Student: The target is a bacterial protein annotated as "Pathogenicity locus", with this sequence: MNTSMQELQTIPGVGKSIARDLLDLGIRHVRDLTGRDPERLYHKLSVLRGMHIDRCVLYTFRCSVYYASRKKHDPALLKWWNWKDDKIGKTGRPSAGATTVQQRQESRPDPMGSPSWKGKS

The starting nanobody, numbered sequentially along its chain, is: QVQLAESGGGLVQPGGSLRLSCSASGGIFGIFDMGWYRQAPGKQRELVASIFIITGGGTNYADSVKGRFTISRDNVEKRVYLEMNNLKPEDTAVYYCNAFTARGQYWGQGTQVTVSS

Predicted starting complex, target first:
């Protein structure tokens, strides 16, 4: 467990809180993320906690799956705020406006700590 | 779900050229990067070339194909291409298209490229 907590925190934007969330979802190693769907992980976490989860956690999950799935990375894509809903629909018809729960999901304090402040863009 | 369709494989003589195409369909999220991987008999699947679709447009190439292969994209048609020039027998493999989205990565079915005298 302590080794898994240390390993998971090597993922950009993953602090102690999100590393514990990943452990509770059954993710113990970075490579366990390679085949996972960040939306399903986020939904499962919401069910597990019985509450709305801040969407920055979803954005961090997207970034984490990307991190695990590639050997070489675009540095911009290692920044969880570039995985926000309005950023991910640009290659086709955007679907970012289809989710109306962003306001509720942001009521939870940032579980990642201070790095989330860089996500204003 | 994103579906990837590959085309353009075939048999070619050493020194020849081929152009692979991959089209993406489905899914509600944009595609962040696309690339080509290959797997020769008895070898592990390896990255050949990738291109970031998001702003920046950077490309990556395996050392063994630099200067001979070019990856490019057509954002209007949601396609990526791999132009393969000066082909060598060691380029013989099944070539797979791969794409990354906010839902994770997707793979095509593969297309055979054979370089033989």
């Amino acid at each position: 467990m302590n080794t898994s907590m240390q390993e998971l925190q090597t993922i950009p934007g993953v602090g102690k809180s999100i590393a514990r969330d990943l452990l509770d979802l059954g993710i113990r190693h970075v490579r366990d993320l390679t085949g996972r769907d960040p939306e399903r992980l986020y939904h499962k976490l919401s069910v597990l906690r019985g509450m709305h989860i801040d969407r920055c956690v979803l954005y961090t999950f997207r970034c984490s799956v990307y991190y695990a799935s590639r050997k070489k990375h675009d540095p911009a894509l290692l920044k969880w705020w570039n995985w926000k809903d309005d950023k991910i629909g640009k290659t086709g018809r955007p679907s970012a406006g289809a989710t109306t729960v962003q306001q509720r999901q942001e009521s939870r304090p940032d579980p990642m700590g201070s790095p989330s402040w860089k996500g204003k863009s | 779900q994103v579906q990837l369709a590959e085309s353009g494989g075939g048999l070619v003589q050493p020194g020849g050229s081929l152009r692979l195409s991959c089209s993406a369909s489905g899914g509600i999220f944009g595609i962040f990067d696309m690339g080509w991987y290959r797997q020769a008999p008895g070898k592990q699947r390896e990255l050949v070339a990738s291109i970031f679709i998001i702003t920046g447009g950077g490309t990556n190439y395996a050392d063994s194909v630099k200067g001979r292969f070019t990856i490019s994209r057509d954002n209007v048609e949601k396609r990526v291409y791999l132009e393969m020039n000066n082909l060598k027998p060691e380029d013989t493999a099944v070539y797979y298209c791969n794409a990354f989205t906010a839902r994770g990565q997707y793979w095509g079915q593969g297309t055979q490229v054979t370089v033989s005298s």

Tutor: Every structure and binding effect discussed here is a prediction, not a measurement.

Student: What does F to I at position 32, in the binder's CDR1, do?

Tutor: F32 rests against the target's L77, W83 and I88. The variant is predicted to bind more tightly and becomes the template, the design that further substitutions build on. I32 keeps W83 and I88, while the pose shifts and the binder's F52 takes over L77. A smaller hydrophobic side chain may let the loops settle better.

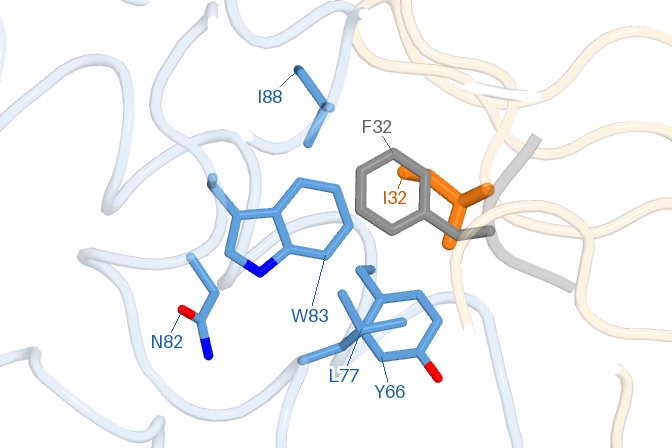
F to I at position 32, with the old side chain gray, the new one orange, and target residues Y66, L77, W83 and I88 blue. Here and below, any dashes link polar atoms that lie close in one sampled model; the description keeps to bonds found in a majority of the models.

Student: What about Q to E at position 105, in CDR3?

Tutor: Q105 touches the target's S69 and hydrogen-bonds to R70 and the backbone of T34. Predicted affinity is about the same, so the template stays. E105 forms a salt bridge with R70, which perhaps just offsets losing the other contacts.

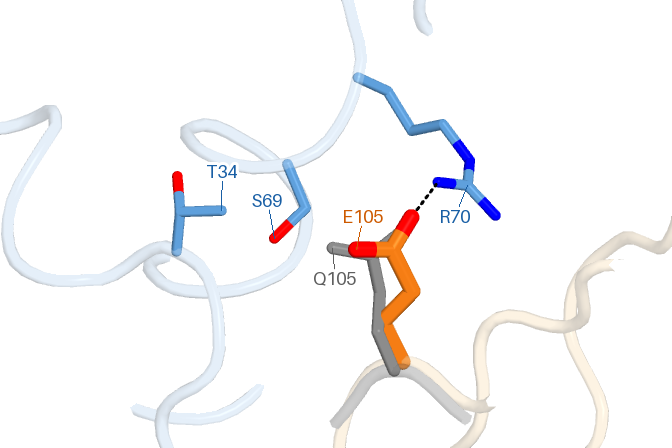
Q to E at position 105, with target residues T34, S69 and R70.

Student: And I to H at position 54, in CDR2?

Tutor: I54 lies against the target's L77 and I88. Histidine is predicted to impair binding severely, and no reliable pose emerges. Its broad, polar ring may fit poorly beside these aliphatic side chains.

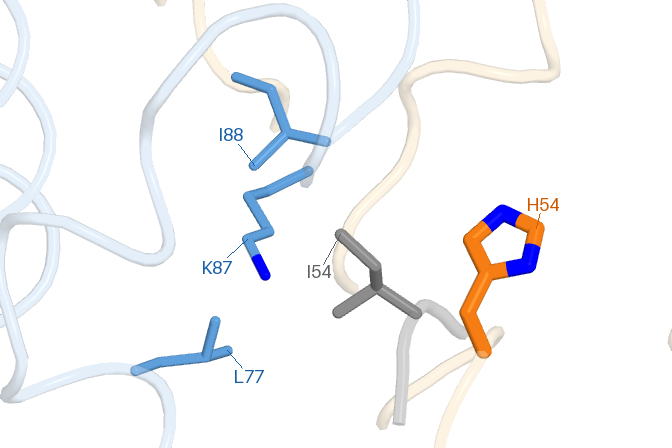
I to H at position 54, with target residues L77, K87 and I88.

Student: How does R to L at position 103, in CDR3, fare?

Tutor: R103 contacts the target's D37 and E39, forming a salt bridge with D37, though it sits near the similarly charged R40. This variant is predicted to bind more weakly. Leucine retains only E39. Losing the salt bridge probably outweighs both the relief from repulsion and the new backbone hydrogen bonds that CDR1 makes.

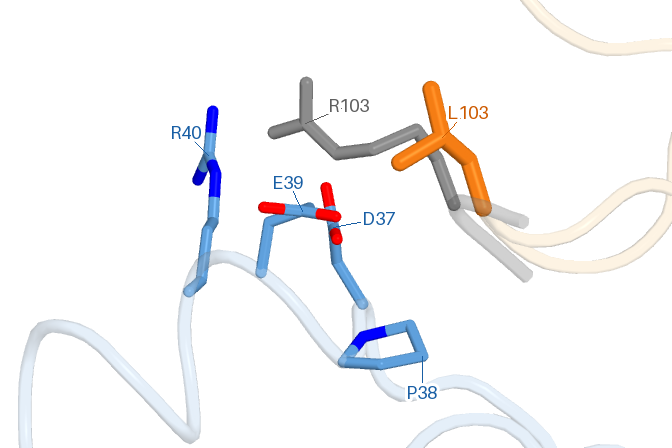
R to L at position 103, with target residues D37, P38, E39 and R40.

Student: What happens with T to D at position 55, in CDR2?

Tutor: T55 hydrogen-bonds to the target's D74 and also touches L77. Predicted affinity is far lower, with no dependable pose. A likely cause is that a hydroxyl able to donate a hydrogen bond to D74 gives way to a carboxylate that repels it.

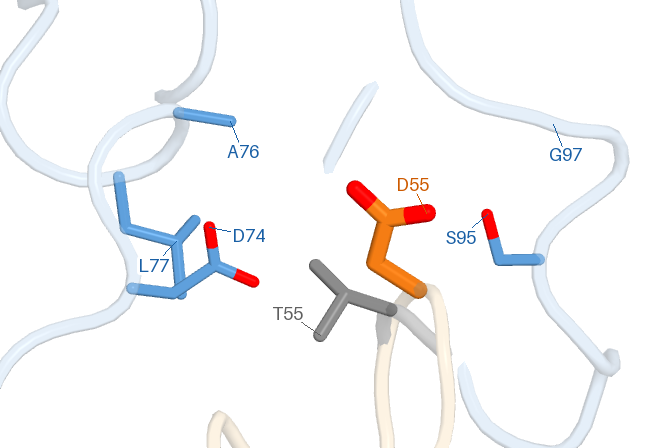
T to D at position 55, laid onto the template's pose, with target residues D74, A76 and L77.

Student: And N to I at position 98, at the base of CDR3?

Tutor: N98 hydrogen-bonds to the target's R70. The substitution is predicted to diminish binding greatly, and the binder cannot be placed with confidence. Isoleucine cannot accept that bond, so it presumably leaves the arginine's charged tip facing hydrocarbon.

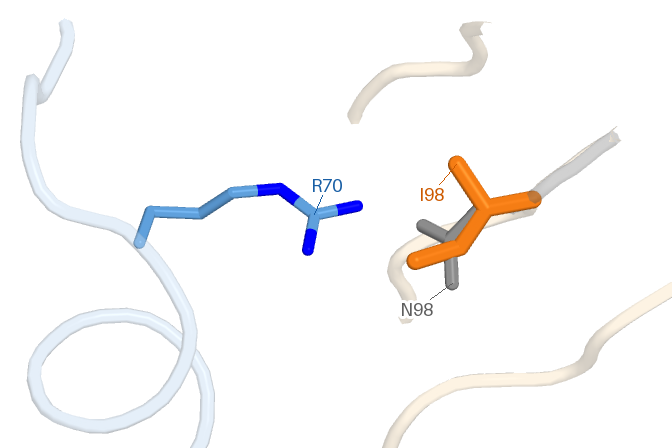
N to I at position 98, laid onto the template's pose, with target residue R70.

Student: What does D to N at position 33, in CDR1, do?

Tutor: D33 forms a salt bridge with that same R70. The variant is predicted to bind far more weakly. It adopts a different pose, with N33 hydrogen-bonding to the backbone of the target's I88. Since the two side chains are nearly the same size, the negative charge appears to be what holds the original arrangement.

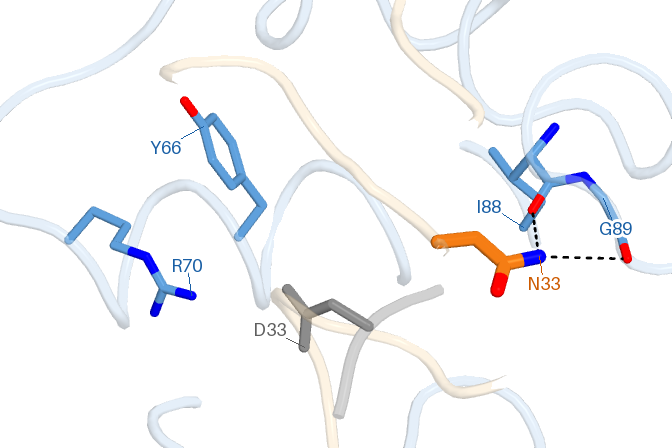
D to N at position 33, with target residues Y66, R70, I88 and G89.

Student: How about F to D at position 100, in CDR3?

Tutor: F100 nestles among the target's V65, Y66, S69, R70 and W83. Aspartate is predicted to impair binding heavily, leaving no trustworthy pose. Even with R70 nearby, a small charged group is probably a poor replacement for a ring covering a largely nonpolar surface.

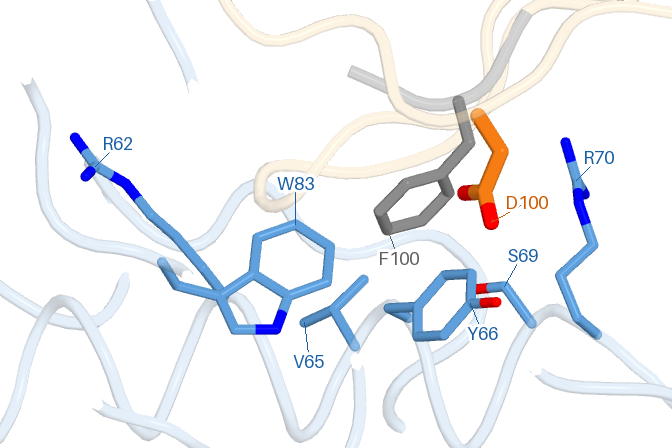
F to D at position 100, laid onto the template's pose, with target residues V65, Y66, S69, R70 and W83.

Student: What if F to N at position 29, I to P at position 54 and T to V at position 55 come together?

Tutor: F29, in CDR1, lies against the target's D85, I88 and G89. In CDR2, I54 meets L77 and I88, and T55 meets D74 and L77. Predicted affinity is much lower, and the pose is uncertain. The variant removes an aromatic ring, constrains the backbone and loses a hydroxyl, so no single substitution can be blamed.

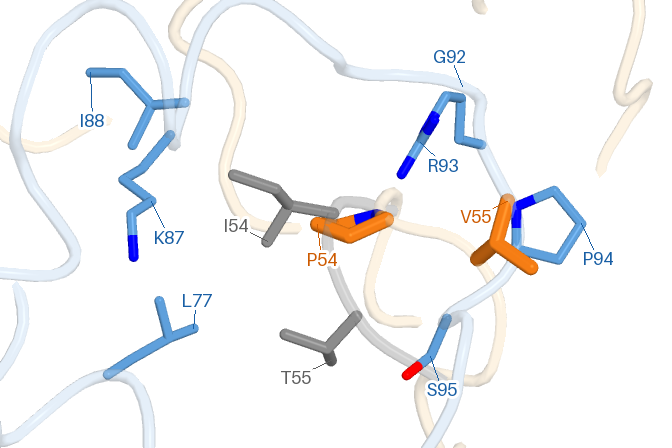
T to V at position 55 and I to P at position 54, laid onto the template's pose, with target residues L77, K87 and I88.

Student: And I to T at position 28, F to M at position 52 and Q to E at position 105 together?

Tutor: I28, in CDR1, has no lasting target contact. F52, in CDR2, leans on the target's Y66, D74 and L77, while Q105 reaches T34, S69 and R70. The combination is predicted to boost binding and becomes the template. T28 also makes no steady contact, M52 only grazes D74 and L77, and E105 forms a salt bridge with R70. Because E105 alone made little difference, the gain probably involves position 28 or 52, but the contacts don't explain it.

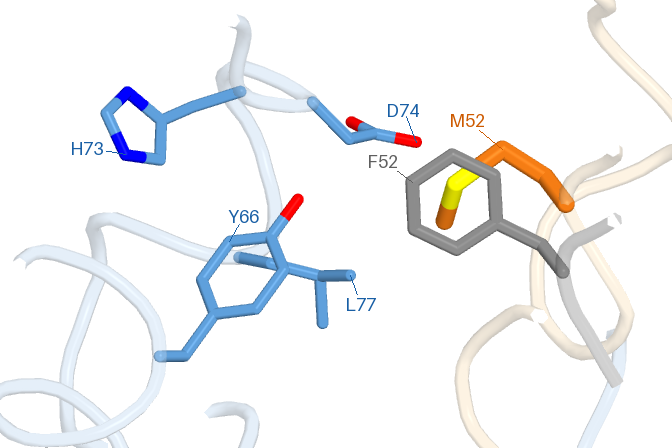
F to M at position 52, with target residues Y66, H73, D74 and L77.

Student: What does I to P at position 54 do by itself?

Tutor: In this template, I54 rests on the target's I88. The variant is predicted to bind more weakly. Proline gives up I88 and merely brushes the target's T91, so lost packing or a constrained loop may be responsible.

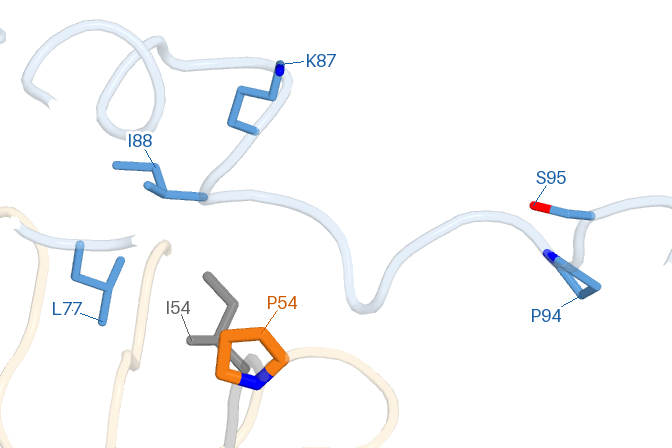
I to P at position 54, with target residues L77, K87 and I88.

Student: What about G to E at position 27, in CDR1?

Tutor: G27 has no persistent contact with the target. Glutamate is predicted to diminish binding. It finds no partner either, but the pose shifts and the binder's I54 leaves the target's I88. The effect looks indirect, perhaps because the loop relies on glycine's flexibility.

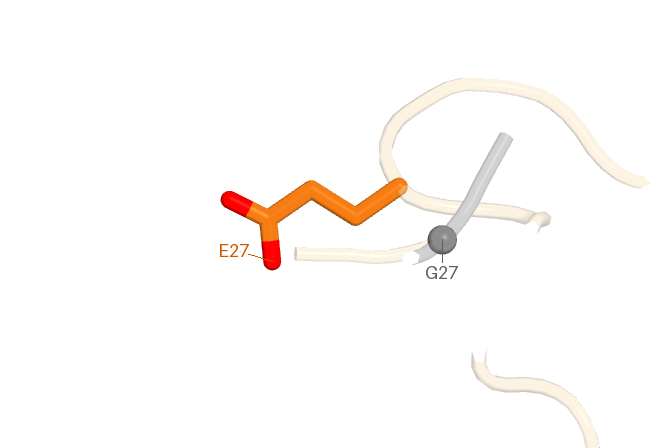
G to E at position 27, with no target residue close enough to be drawn.

Student: And F to R at position 100?

Tutor: Here F100 sits against the target's V65, Y66, S69 and W83. Predicted affinity is far lower with arginine, and no convincing pose appears. Both charges now fare badly, suggesting that this patch favors a nonpolar occupant. Arginine may also repel the target's R70.

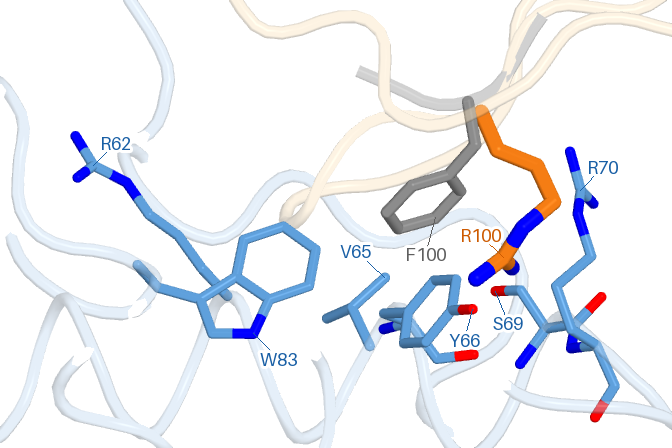
F to R at position 100, laid onto the template's pose, with target residues V65, Y66, S69, R70 and W83.

Student: What comes of combining G to S at position 30, I to M at position 53 and I to T at position 54?

Tutor: G30, in CDR1, skims the target's I88. In CDR2, I53 has no regular partner and I54 rests on I88. Predicted affinity is essentially unchanged, so the template is kept. In a shifted pose, S30 makes a backbone hydrogen bond with I88, while M53 and T54 hold no steady contact. The binder's I32 loses I88, but its F29 and A102 gain the target's R62, so gains and losses may cancel.

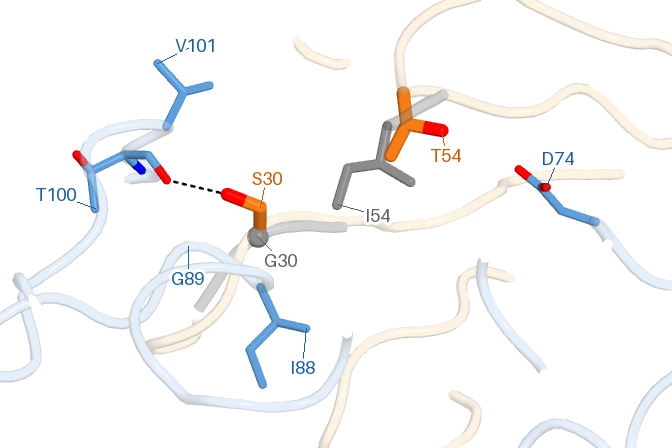
I to T at position 54 and G to S at position 30, with the template laid onto the new pose, beside target residues D74, I88 and G89.

Student: How does A to T at position 102, in CDR3, fare?

Tutor: A102 lightly touches the target's P38, R62 and I88. Threonine is predicted to impair binding. Yet it settles against I88, and the binder's I32 gains the target's Y66, so the contacts don't account for the result.

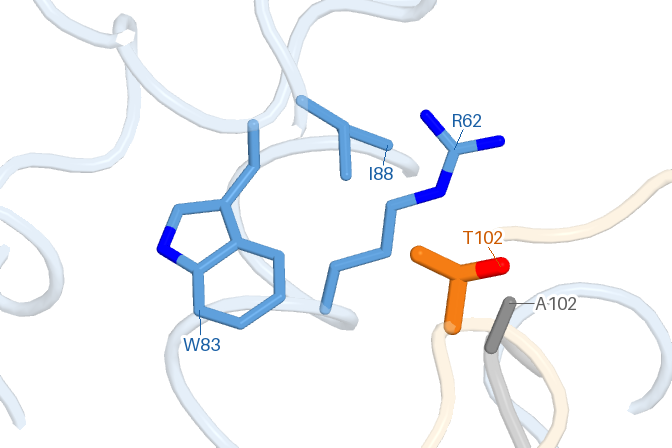
A to T at position 102, with target residues R62, W83 and I88.

Student: And M to L at position 52?

Tutor: M52 makes glancing contact with the target's D74 and L77. The variant is predicted to bind about as tightly, and methionine stays. L52 lies against D74, and the binder's I32 picks up L77. Either medium-sized hydrophobic side chain seems acceptable.

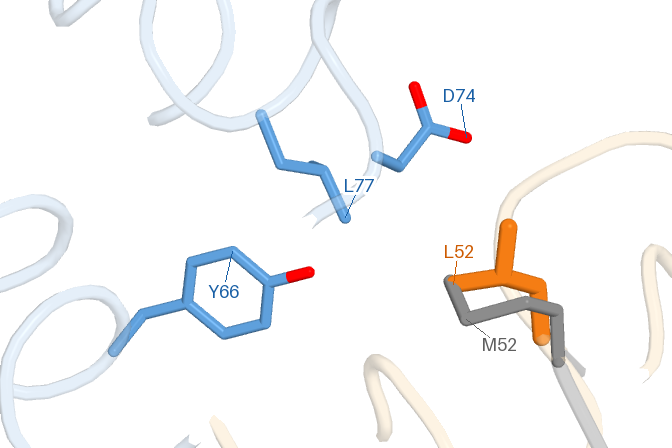
M to L at position 52, with target residues Y66, D74 and L77.

Student: What does F to Y at position 100 do?

Tutor: F100 covers the target's V65, Y66, S69 and W83. Predicted affinity is lower with tyrosine. It hydrogen-bonds to the backbone of Y66 and contacts Y66, S69 and R70, but loses V65 and W83. Accommodating the hydroxyl may draw the ring away from those hydrophobic partners.

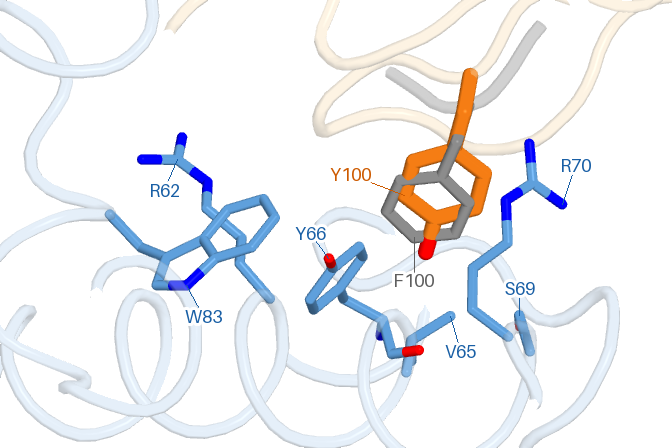
F to Y at position 100, with target residues V65, Y66, S69, R70 and W83.

Student: What about I to H at position 54 on the current template?

Tutor: I54's partner here is the target's I88. The variant is again predicted to bind far more weakly. H54 meets the target's T91 instead, the pose shifts, and the binder's I32 also loses I88. The ring seems to disturb the fit beyond its own position.

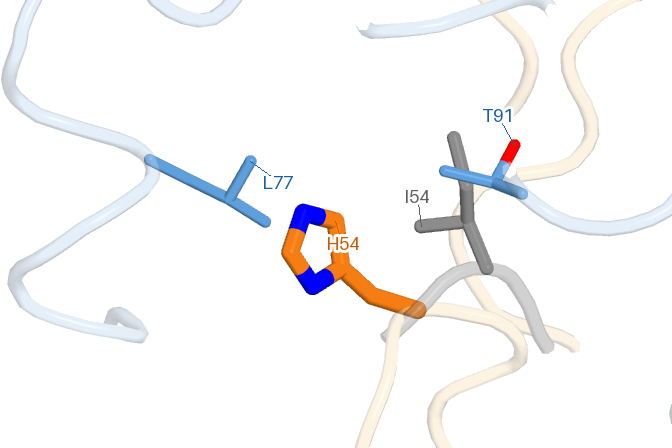
I to H at position 54, with the template laid onto the new pose, beside target residues L77 and T91.

Student: And G to K at position 30?

Tutor: G30 only just reaches the target's I88. Lysine is predicted to improve binding, and this variant becomes the template. K30 lies along I88 and G89, making backbone-to-backbone hydrogen bonds with both. The binder's A102 and E105 gain the target's R62 and S69, respectively, although I32 loses I88. No new salt bridge appears, so the benefit probably comes from backbone pairing and packing more than charge.

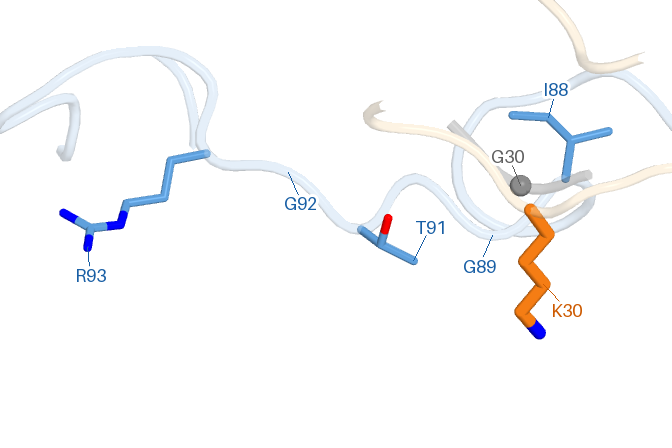
G to K at position 30, with target residues I88, G89, T91, G92 and R93.

Student: Which design comes out best overall?

Tutor: That one, which is predicted to bind far more tightly than the starting nanobody. It carries I to T at position 28, G to K at position 30, F to I at position 32, F to M at position 52 and Q to E at position 105.

Its sequence is: QVQLAESGGGLVQPGGSLRLSCSASGGTFKIIDMGWYRQAPGKQRELVASIMIITGGGTNYADSVKGRFTISRDNVEKRVYLEMNNLKPEDTAVYYCNAFTARGEYWGQGTQVTVSS

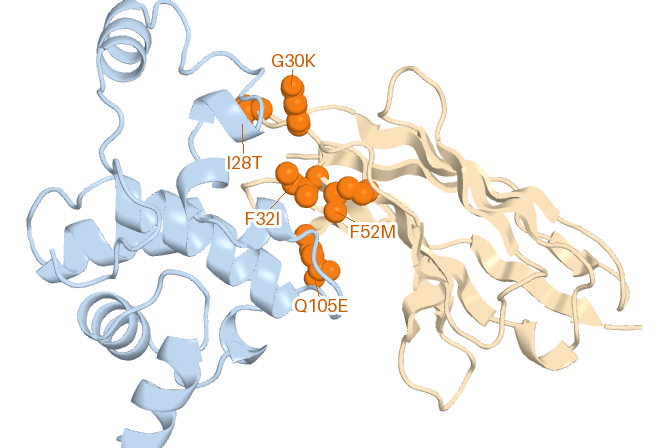
The final complex, with the target pale blue, the binder pale orange and the side chains that differ from the start as orange spheres.

Student: So what does this target want from a binder?

Tutor: The predictions favor phenylalanine at position 100, covering the target's V65, Y66 and W83, together with polar partners for the target's R70: a negative charge at 33 and a hydrogen-bond acceptor at 98. Either glutamine or glutamate serves at 105. They also favor threonine at 55 for the target's D74, and arginine at 103 for its D37.

Along the target's stretch from I88 to T91, the best model pairs backbones through the binder's T28 and K30, with F29, I54 and A102 gathered around I88. Isoleucine is preferred to phenylalanine at 32, and methionine or leucine suits 52.

The predictions argue most strongly against a charge at 100, aspartate at 55, histidine at 54, or taking away R70's partners at 33 and 98. Smaller penalties come with tyrosine at 100, proline at 54, glutamate at 27, threonine at 102 and leucine at 103.